Side-chain swaps in an antibody Fv designed against a bacterial TIGR04540 family protein

The site on this bacterial TIGR04540 family protein posed a problem of mixed chemistry. Its helices and an adjoining loop placed hydrophobic side chains among acidic and basic ones, so a binder had to cover nonpolar surface without leaving buried charges unpaired. All structures and effects on binding reported here were computed, not measured.

Target sequence: MNILKNPTTVKLLAAQLILACDAYISMKISEKQFKDLIFHYASYHGTKLFSHNGINPTVINRIGKKRLELVNIMLQGFQYKL

Starting Fv: VH: QVQLQESGPGLVKPSETLSLTCTVSGFPVTSHPLHWVRQAPGKGLEWLGVIFSSGFPFYNTPFTSRLTISVDTSKNQFSLKLSSVTAADTAVYYCARATPTYFDHWGQGTLVTVSS VL: EIVLTQSPDFQSVTPKEKVTITCRASQSVETYLHWYQQKPDQSPKLLIKHATTLQSGIPSRFSGSGSGTDFTLTINSLEAEDAATYYCQQAYLTDQTFGQGTKLEIK

A model of the two together, with the target as the first chain:
């Protein structure tokens, strides 16, 4: 599986979120692998993942409503701001 | 012992909402992906959707506007709601457990007839 | 959407004969292809998982082969109890699909 851990742009981060969500939904990665990746993005790429009041609107627009719902589910329990 | 059992009304009027519950035993409702599959009389199997162990639902594309799958962890149940039904929705409805992609356990099925 | 096409739609067979059912996918599903048996008025029953792996409790006369787009279910010596409809299922995509079914009857 070719998902970048450290995407350098918001656009590239959104692309990785699409790949990760789709892999989870198709059972290609485990829930633990997926949650660990989402927490990594929140911890180390929070300036790309988040904006003023939640998930970055550019990310939302690129990944779509269903994947956004899934990302929000995986972020449950993250201690940094959502 | 792993068991799934569908329950709900056998007759639903056109334009109303079909509502079914699957009661599971022998495993927590949150431990496996759980699916709904239906079979119109004399026809093949049609996949409707899944609720993942995370609580994330995913629906077959033609049903995305009408279908809701949800889980009640306190009752160890998951449910199906299909709105705006027509005669084309007459079918036997099955709930099934996936491990993680093949359906190793199925409910007995319940016939739902959509009729005036 | 991945379309699964089974062949034949129907087959009337003699006990003890070898039966072969095919399932062709419109695009590769790798080994995410499973086989089910359904007898009249019963729920489907898993036979073969991941194209080739026999499910626990299923008689060894059943076998599966293939990967990618072309898959085969084989019953090496048909028994009367094998009269049923057989379905393939792809789980490569989340939008899962079944083949149209193959009905086997006993002559």

Binder residues are labelled VH or VL and numbered sequentially along each chain, not by an antibody convention. Each variant was ranked against the working design, the best sequence up to that point.

(1) What VH S54F, VH F56I and VL Y92F produced together was weaker predicted binding. Neither this variant nor the starting Fv could be placed reliably on the target, so contacts could not explain the effect of these CDR-H2 and CDR-L3 swaps. The starting Fv remained the working design.

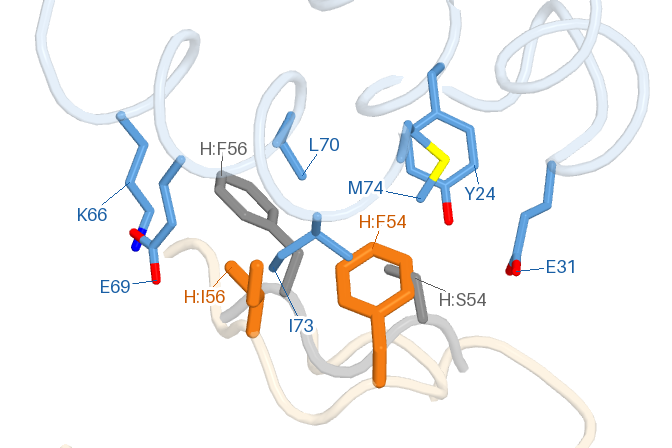
VH F56I and S54F, with old side chains in gray, new ones in orange, and target residues including Y24, E31 and L70 in blue. Dashes in these pictures mark polar contacts in a single prediction; only those that persist from model to model count as bonds in the text.

(2) With VH F56V alone, predicted affinity was lowered relative to the working design. A small, branched side chain replaced an aromatic ring in CDR-H2. The loss of nonpolar surface may have mattered, but the binding geometry was uncertain before and after.

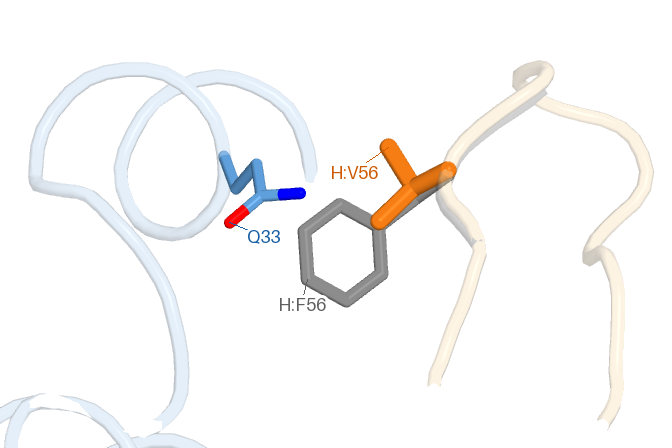
VH F56V and target Q33, with the old binder superposed on the new pose.

(3) Where VH F56S, VH F58I and VL T94M were made, modelled affinity slipped. CDR-H2 lost two aromatic rings, while CDR-L3 gained a long, flexible side chain. Without a dependable model of the complex, the decline could not be traced to any one swap.

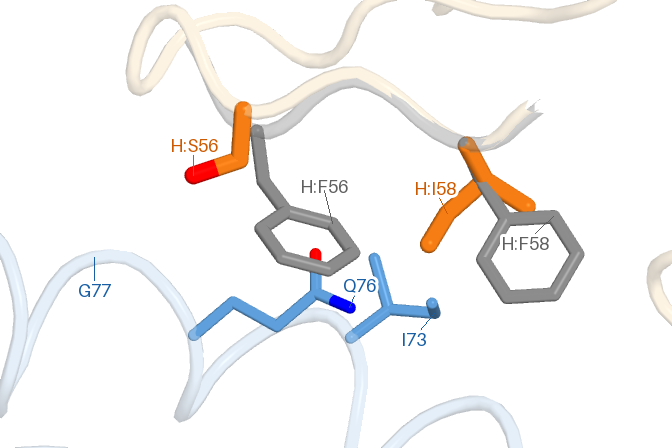
VH F56S and F58I with target I73, Q76 and G77, the old binder superposed on the new pose.

(4) Combining VH F52I, VH S53R and VL Y92L produced weaker computed binding. Two aromatic residues became aliphatic, and a small serine became a long, positively charged arginine. The orientation of the Fv remained unresolved, leaving no contacts to interpret.

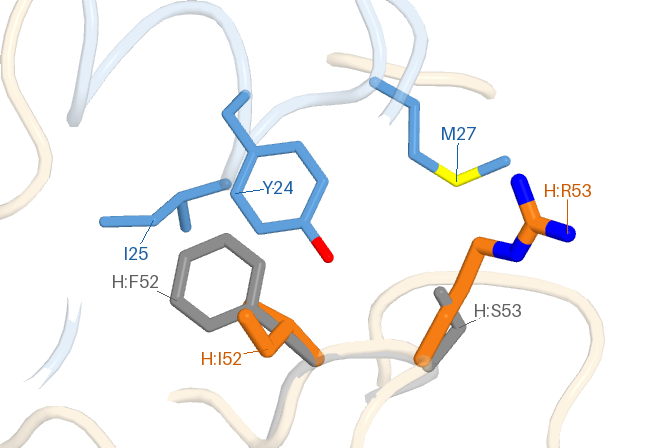
VH F52I and S53R with target Y24, I25 and M27, the old binder superposed on the new pose.

(5) For VH F52I and VH S53R without the VL swap, predicted affinity was again lowered. The CDR-H2 pair was therefore unfavorable by itself, although its members were not separated and the placement was still unreliable.

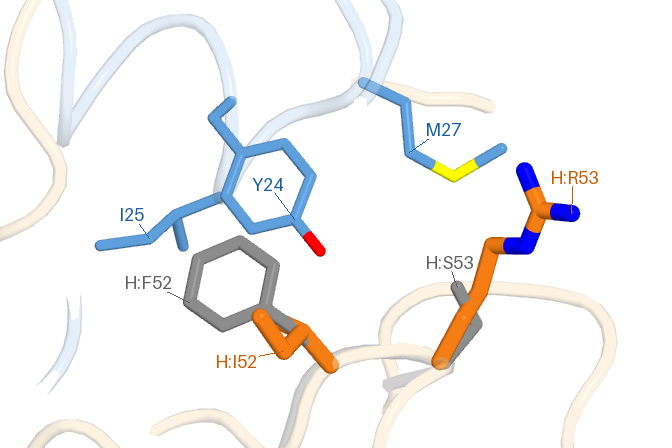
The VH F52I and S53R pair beside target Y24, I25 and M27, with the old binder overlaid on the new pose.

(6) Where VL A91Y and VL T94F were introduced, expected affinity fell. Both put large rings in place of small CDR-L3 side chains. Crowding was one possible cause, but the modelled complex was too uncertain to show it.

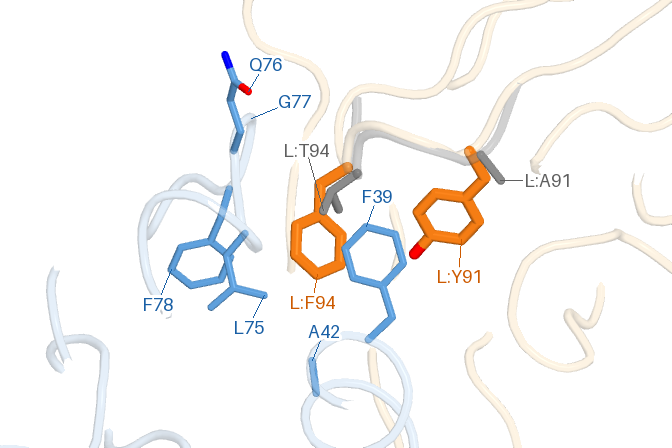
VL T94F and A91Y with target residues including F39, L75 and F78, the old binder superposed on the new pose.

(7) What VH S54Y produced was weaker predicted binding. Tyrosine kept a hydroxyl but carried it much farther from the backbone. Together with variant 1, this suggested that the position disfavored rings, though neither model gave trustworthy contacts. The working design was still the starting Fv.

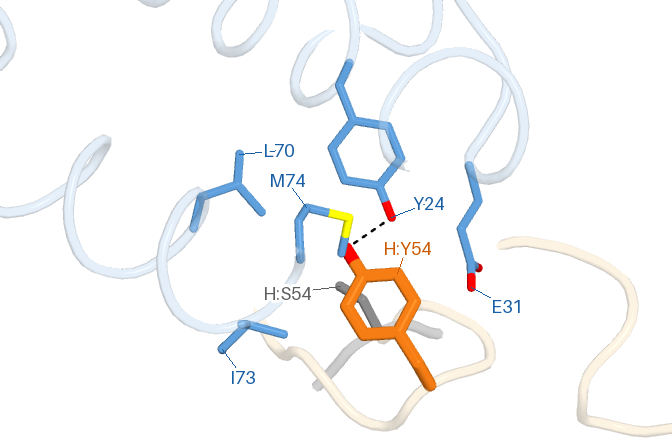
VH S54Y with target Y24, E31, L70, I73 and M74.

(8) With VH P57T, predicted affinity was raised greatly. The Fv now adopted a well-defined pose, in which VH T57 made a backbone hydrogen bond to target K66. Proline restricts the main chain and lacks an amide hydrogen, so its removal plausibly let CDR-H2 settle against the target. This variant became the working design.

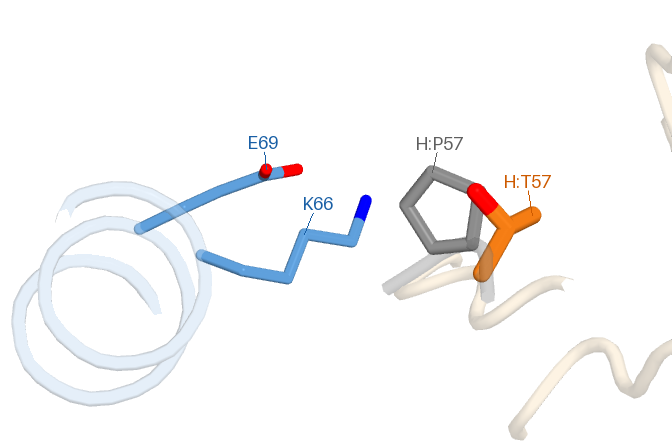
VH P57T with target K66 and E69.

(9) Where VH S53F, VH F56I and VH T57I were made, modelled affinity dropped sharply. In the working design, VH S53 hydrogen-bonded to target E31, VH F56 lay against target I25, K66, E69, L70 and I73, and VH T57 made its backbone bond to target K66. The variant could no longer be placed reliably. Losing the serine hydroxyl or the broad ring could have contributed, but the effects were not separable.

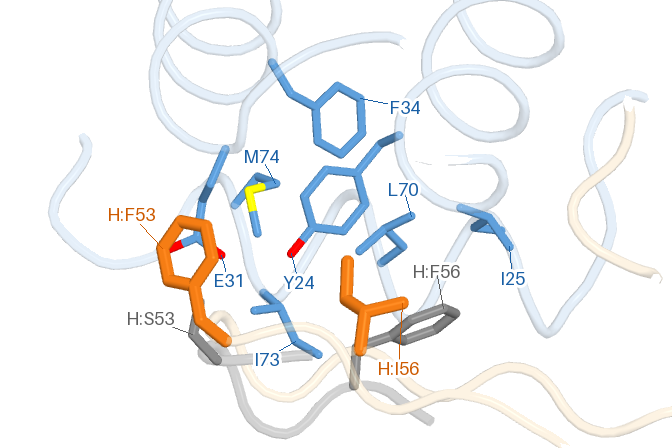
VH F56I and S53F near target Y24, I25, E31 and L70, with the variant superposed on the earlier design's pose.

(10) VH F56Y with VH T101L produced much weaker predicted binding. VH F56 had occupied the largely nonpolar patch around target I25, L70 and I73, and VH T101 in CDR-H3 had rested on target M27. After the swaps, the pose was uncertain. Burial of the new hydroxyl or crowding by leucine might have been responsible.

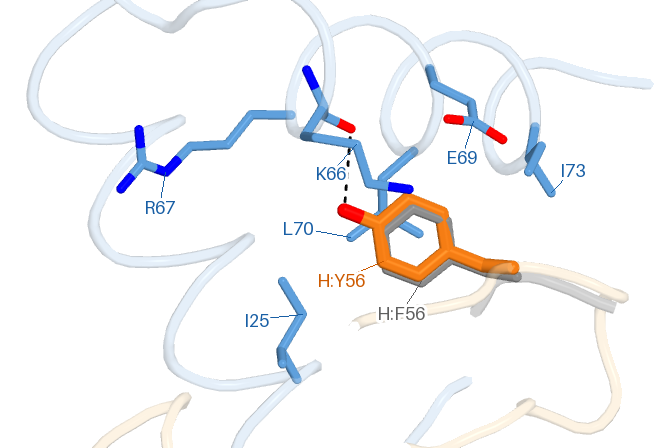
VH F56Y with target I25, K66, R67, E69, L70 and I73.

(11) For VL Y92E with VL Q96P, computed affinity was lowered greatly. VL Y92 had lain against target K28 and made a backbone hydrogen bond to it, while VL Q96 had only grazed target M27. The variant had no well-defined binding mode. Although glutamate can pair with lysine, any such benefit was presumably outweighed by loss of the ring or by proline's constraint on CDR-L3.

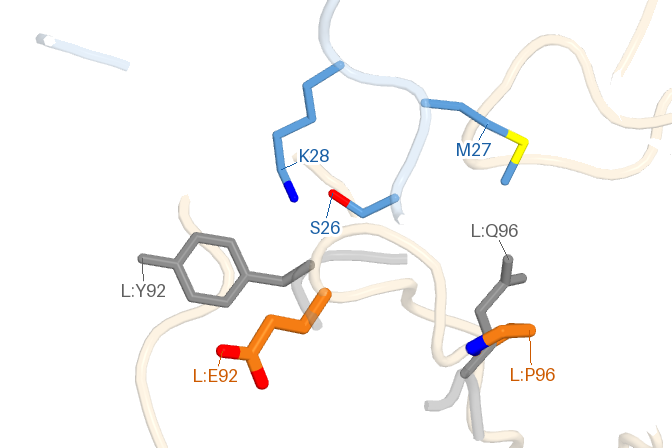
VL Y92E and Q96P with target S26, M27 and K28, the variant superposed on the earlier design's pose.

(12) Where VH F52P, VH S53F and VH T101S were combined, predicted affinity fell steeply. Beforehand, VH F52 covered target Y24, I25 and M27, VH S53 bonded to target E31, and VH T101 contacted target M27. Afterwards no reliable pose remained. The swaps removed nonpolar surface and a hydrogen-bonding group while adding a proline, so several causes were possible. The working design still carried only VH P57T.

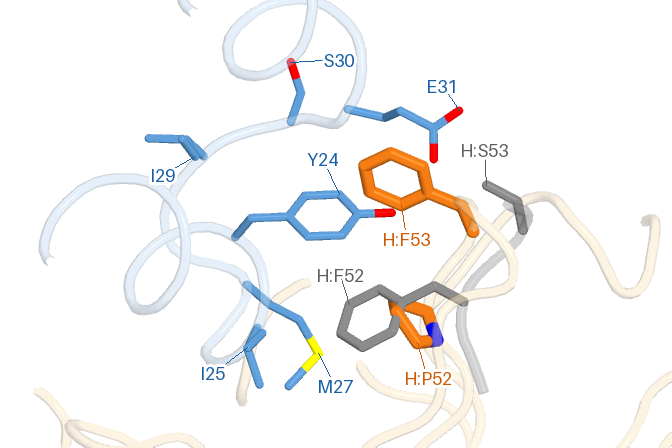
VH F52P and S53F near target Y24, I25, M27 and E31, with the variant superposed on the earlier design's pose.

(13) What VH F58Y and VH P100D produced was much tighter predicted binding. VH Y58 lay against target I25 and K66 as phenylalanine had, and VH D100, like the proline, only brushed target M27. New contacts appeared nearby, between VH A98 and target M27 and between VH T101 and target K28. Removing proline may have let CDR-H3 fit more closely, but neither swap was tested alone. Both were carried forward.

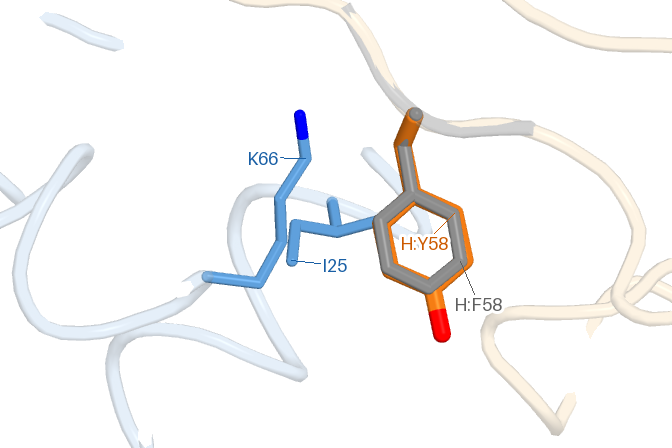
VH F58Y with target I25 and K66.

(14) With VL T94P, expected affinity was neither appreciably raised nor lowered. Proline sat against target D22 and I25 just as threonine had, suggesting that this contact depended on compact shape more than on a hydroxyl. The working design kept VL T94.

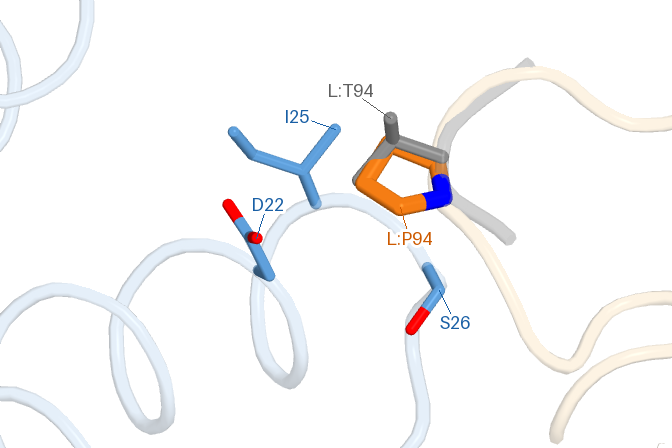
VL T94P with target D22, I25 and S26.

(15) Where VH T57Q, VL A91S and VL L93S were made, modelled affinity climbed. VH Q57 retained the backbone hydrogen bond to target K66. Like their predecessors, VL S91 made only marginal contact with target S26 and K28, and VL S93 with target S26. These unchanged contacts did not explain the gain, although serine may have suited a partly solvated edge. All three swaps entered the working design.

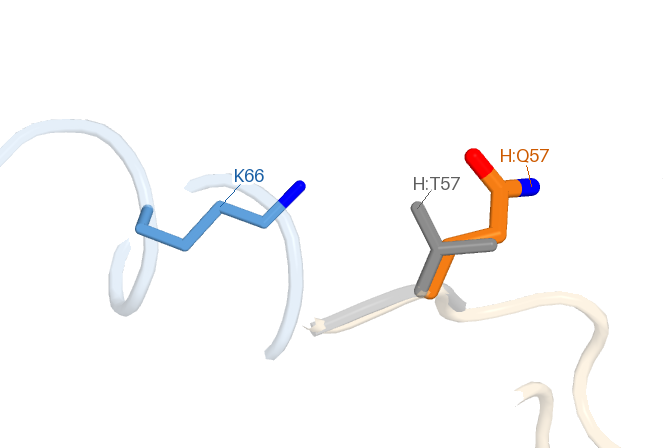
VH T57Q with target K66.

(16) Together, VH Q57T, VL Y32H and VL T94P produced far weaker computed binding. Each position kept its partners: VH T57 bonded through the backbone to target K66, VL H32 in CDR-L1 lay against target K28, and VL P94 met target D22 and I25. Elsewhere, however, VH S54 lost its hydrogen bond to target Y24 and its backbone bond to target E31. That indirect loss may have contributed, but could not be assigned to one swap.

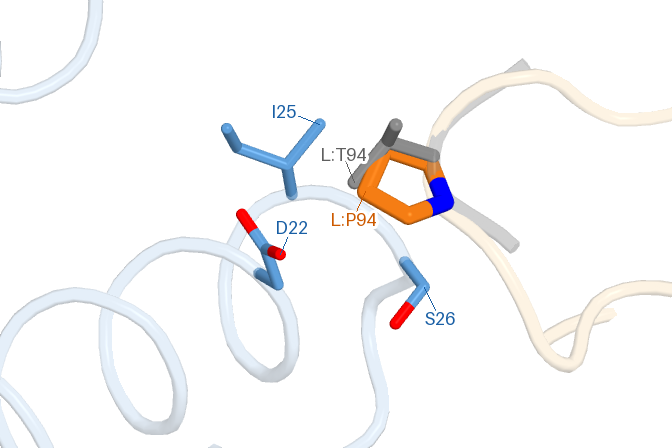
VL T94P shown beside target D22, I25 and S26.

(17) For VH Q57T with VL Y32N, predicted affinity was lowered relative to the working design. The backbone bond to target K66 persisted, but VL N32 scarcely reached target K28, against which tyrosine had rested. A broad ring probably covered the lysine's methylene chain better than a short amide, although the accompanying VH swap could also have played a part.

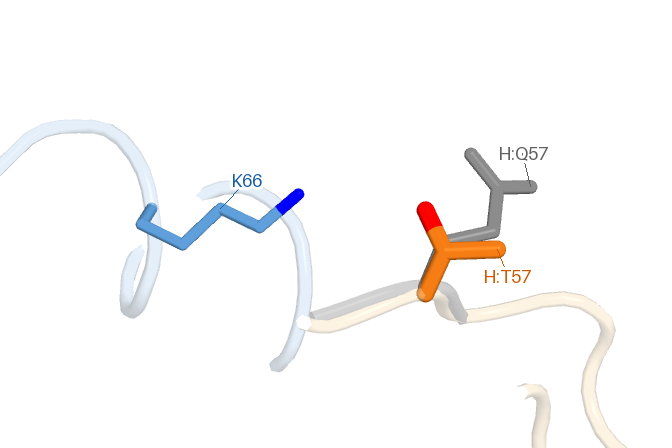
VH Q57T with target K66.

(18) Where VH S53Y was made, modelled affinity slipped. Tyrosine still hydrogen-bonded to target E31 and added close contact with it, but the neighboring VH S54 lost its bonds to target Y24 and E31. The ring apparently cost more at the adjacent position than it gained at its own, and the swap was not retained.

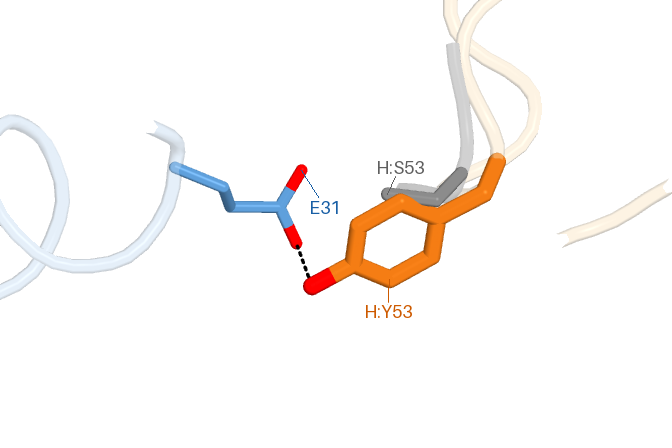
VH S53Y with target E31.

Variant 15 ranked best overall, with a confidently modelled interface and much tighter predicted binding than the starting Fv. It differed from the start by VH P57Q, F58Y and P100D and by VL A91S and L93S.

Final Fv: VH: QVQLQESGPGLVKPSETLSLTCTVSGFPVTSHPLHWVRQAPGKGLEWLGVIFSSGFQYYNTPFTSRLTISVDTSKNQFSLKLSSVTAADTAVYYCARATDTYFDHWGQGTLVTVSS VL: EIVLTQSPDFQSVTPKEKVTITCRASQSVETYLHWYQQKPDQSPKLLIKHATTLQSGIPSRFSGSGSGTDFTLTINSLEAEDAATYYCQQSYSTDQTFGQGTKLEIK

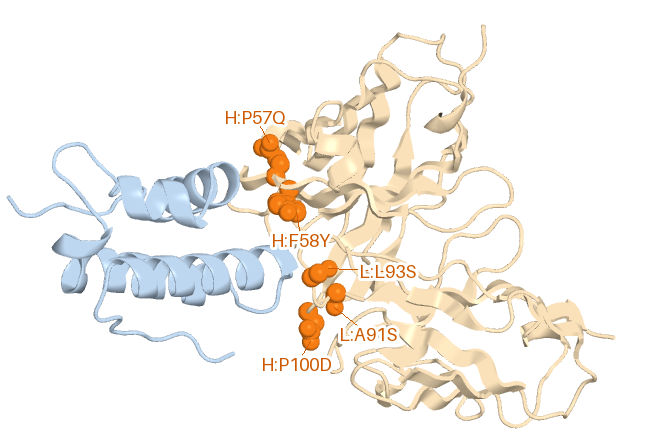
The whole final complex, with the target in pale blue, the binder in pale orange, and side chains that differ from the start as orange spheres.

The predictions favored an interface built around CDR-H2, with aromatic rings over the target's nonpolar surface: VH F52 on target Y24, I25 and M27, VH F56 on the patch around target I25, L70 and I73, and VH Y58 on target I25 and K66. Between the rings, they favored small polar residues, with VH S53 and S54 supplying hydrogen bonds to target E31 and Y24. Target M27 was surrounded by VH P33, H35, A98 and T101. In VL, the favored arrangement placed the Y32 ring against target K28, a backbone bond from Y92 to the same lysine, and a compact residue at position 94 against target D22 and I25.

The predictions argued against proline at VH 57, where either threonine or glutamine supported the backbone bond to target K66. Evidence against proline at VH 100 came only from a paired swap, and proline alone was tolerated at VL 94. They also disfavored bulky side chains at VH 53 and 54 and every tested replacement of VH F52 or F56, although many of those swaps came in combinations or with uncertain poses.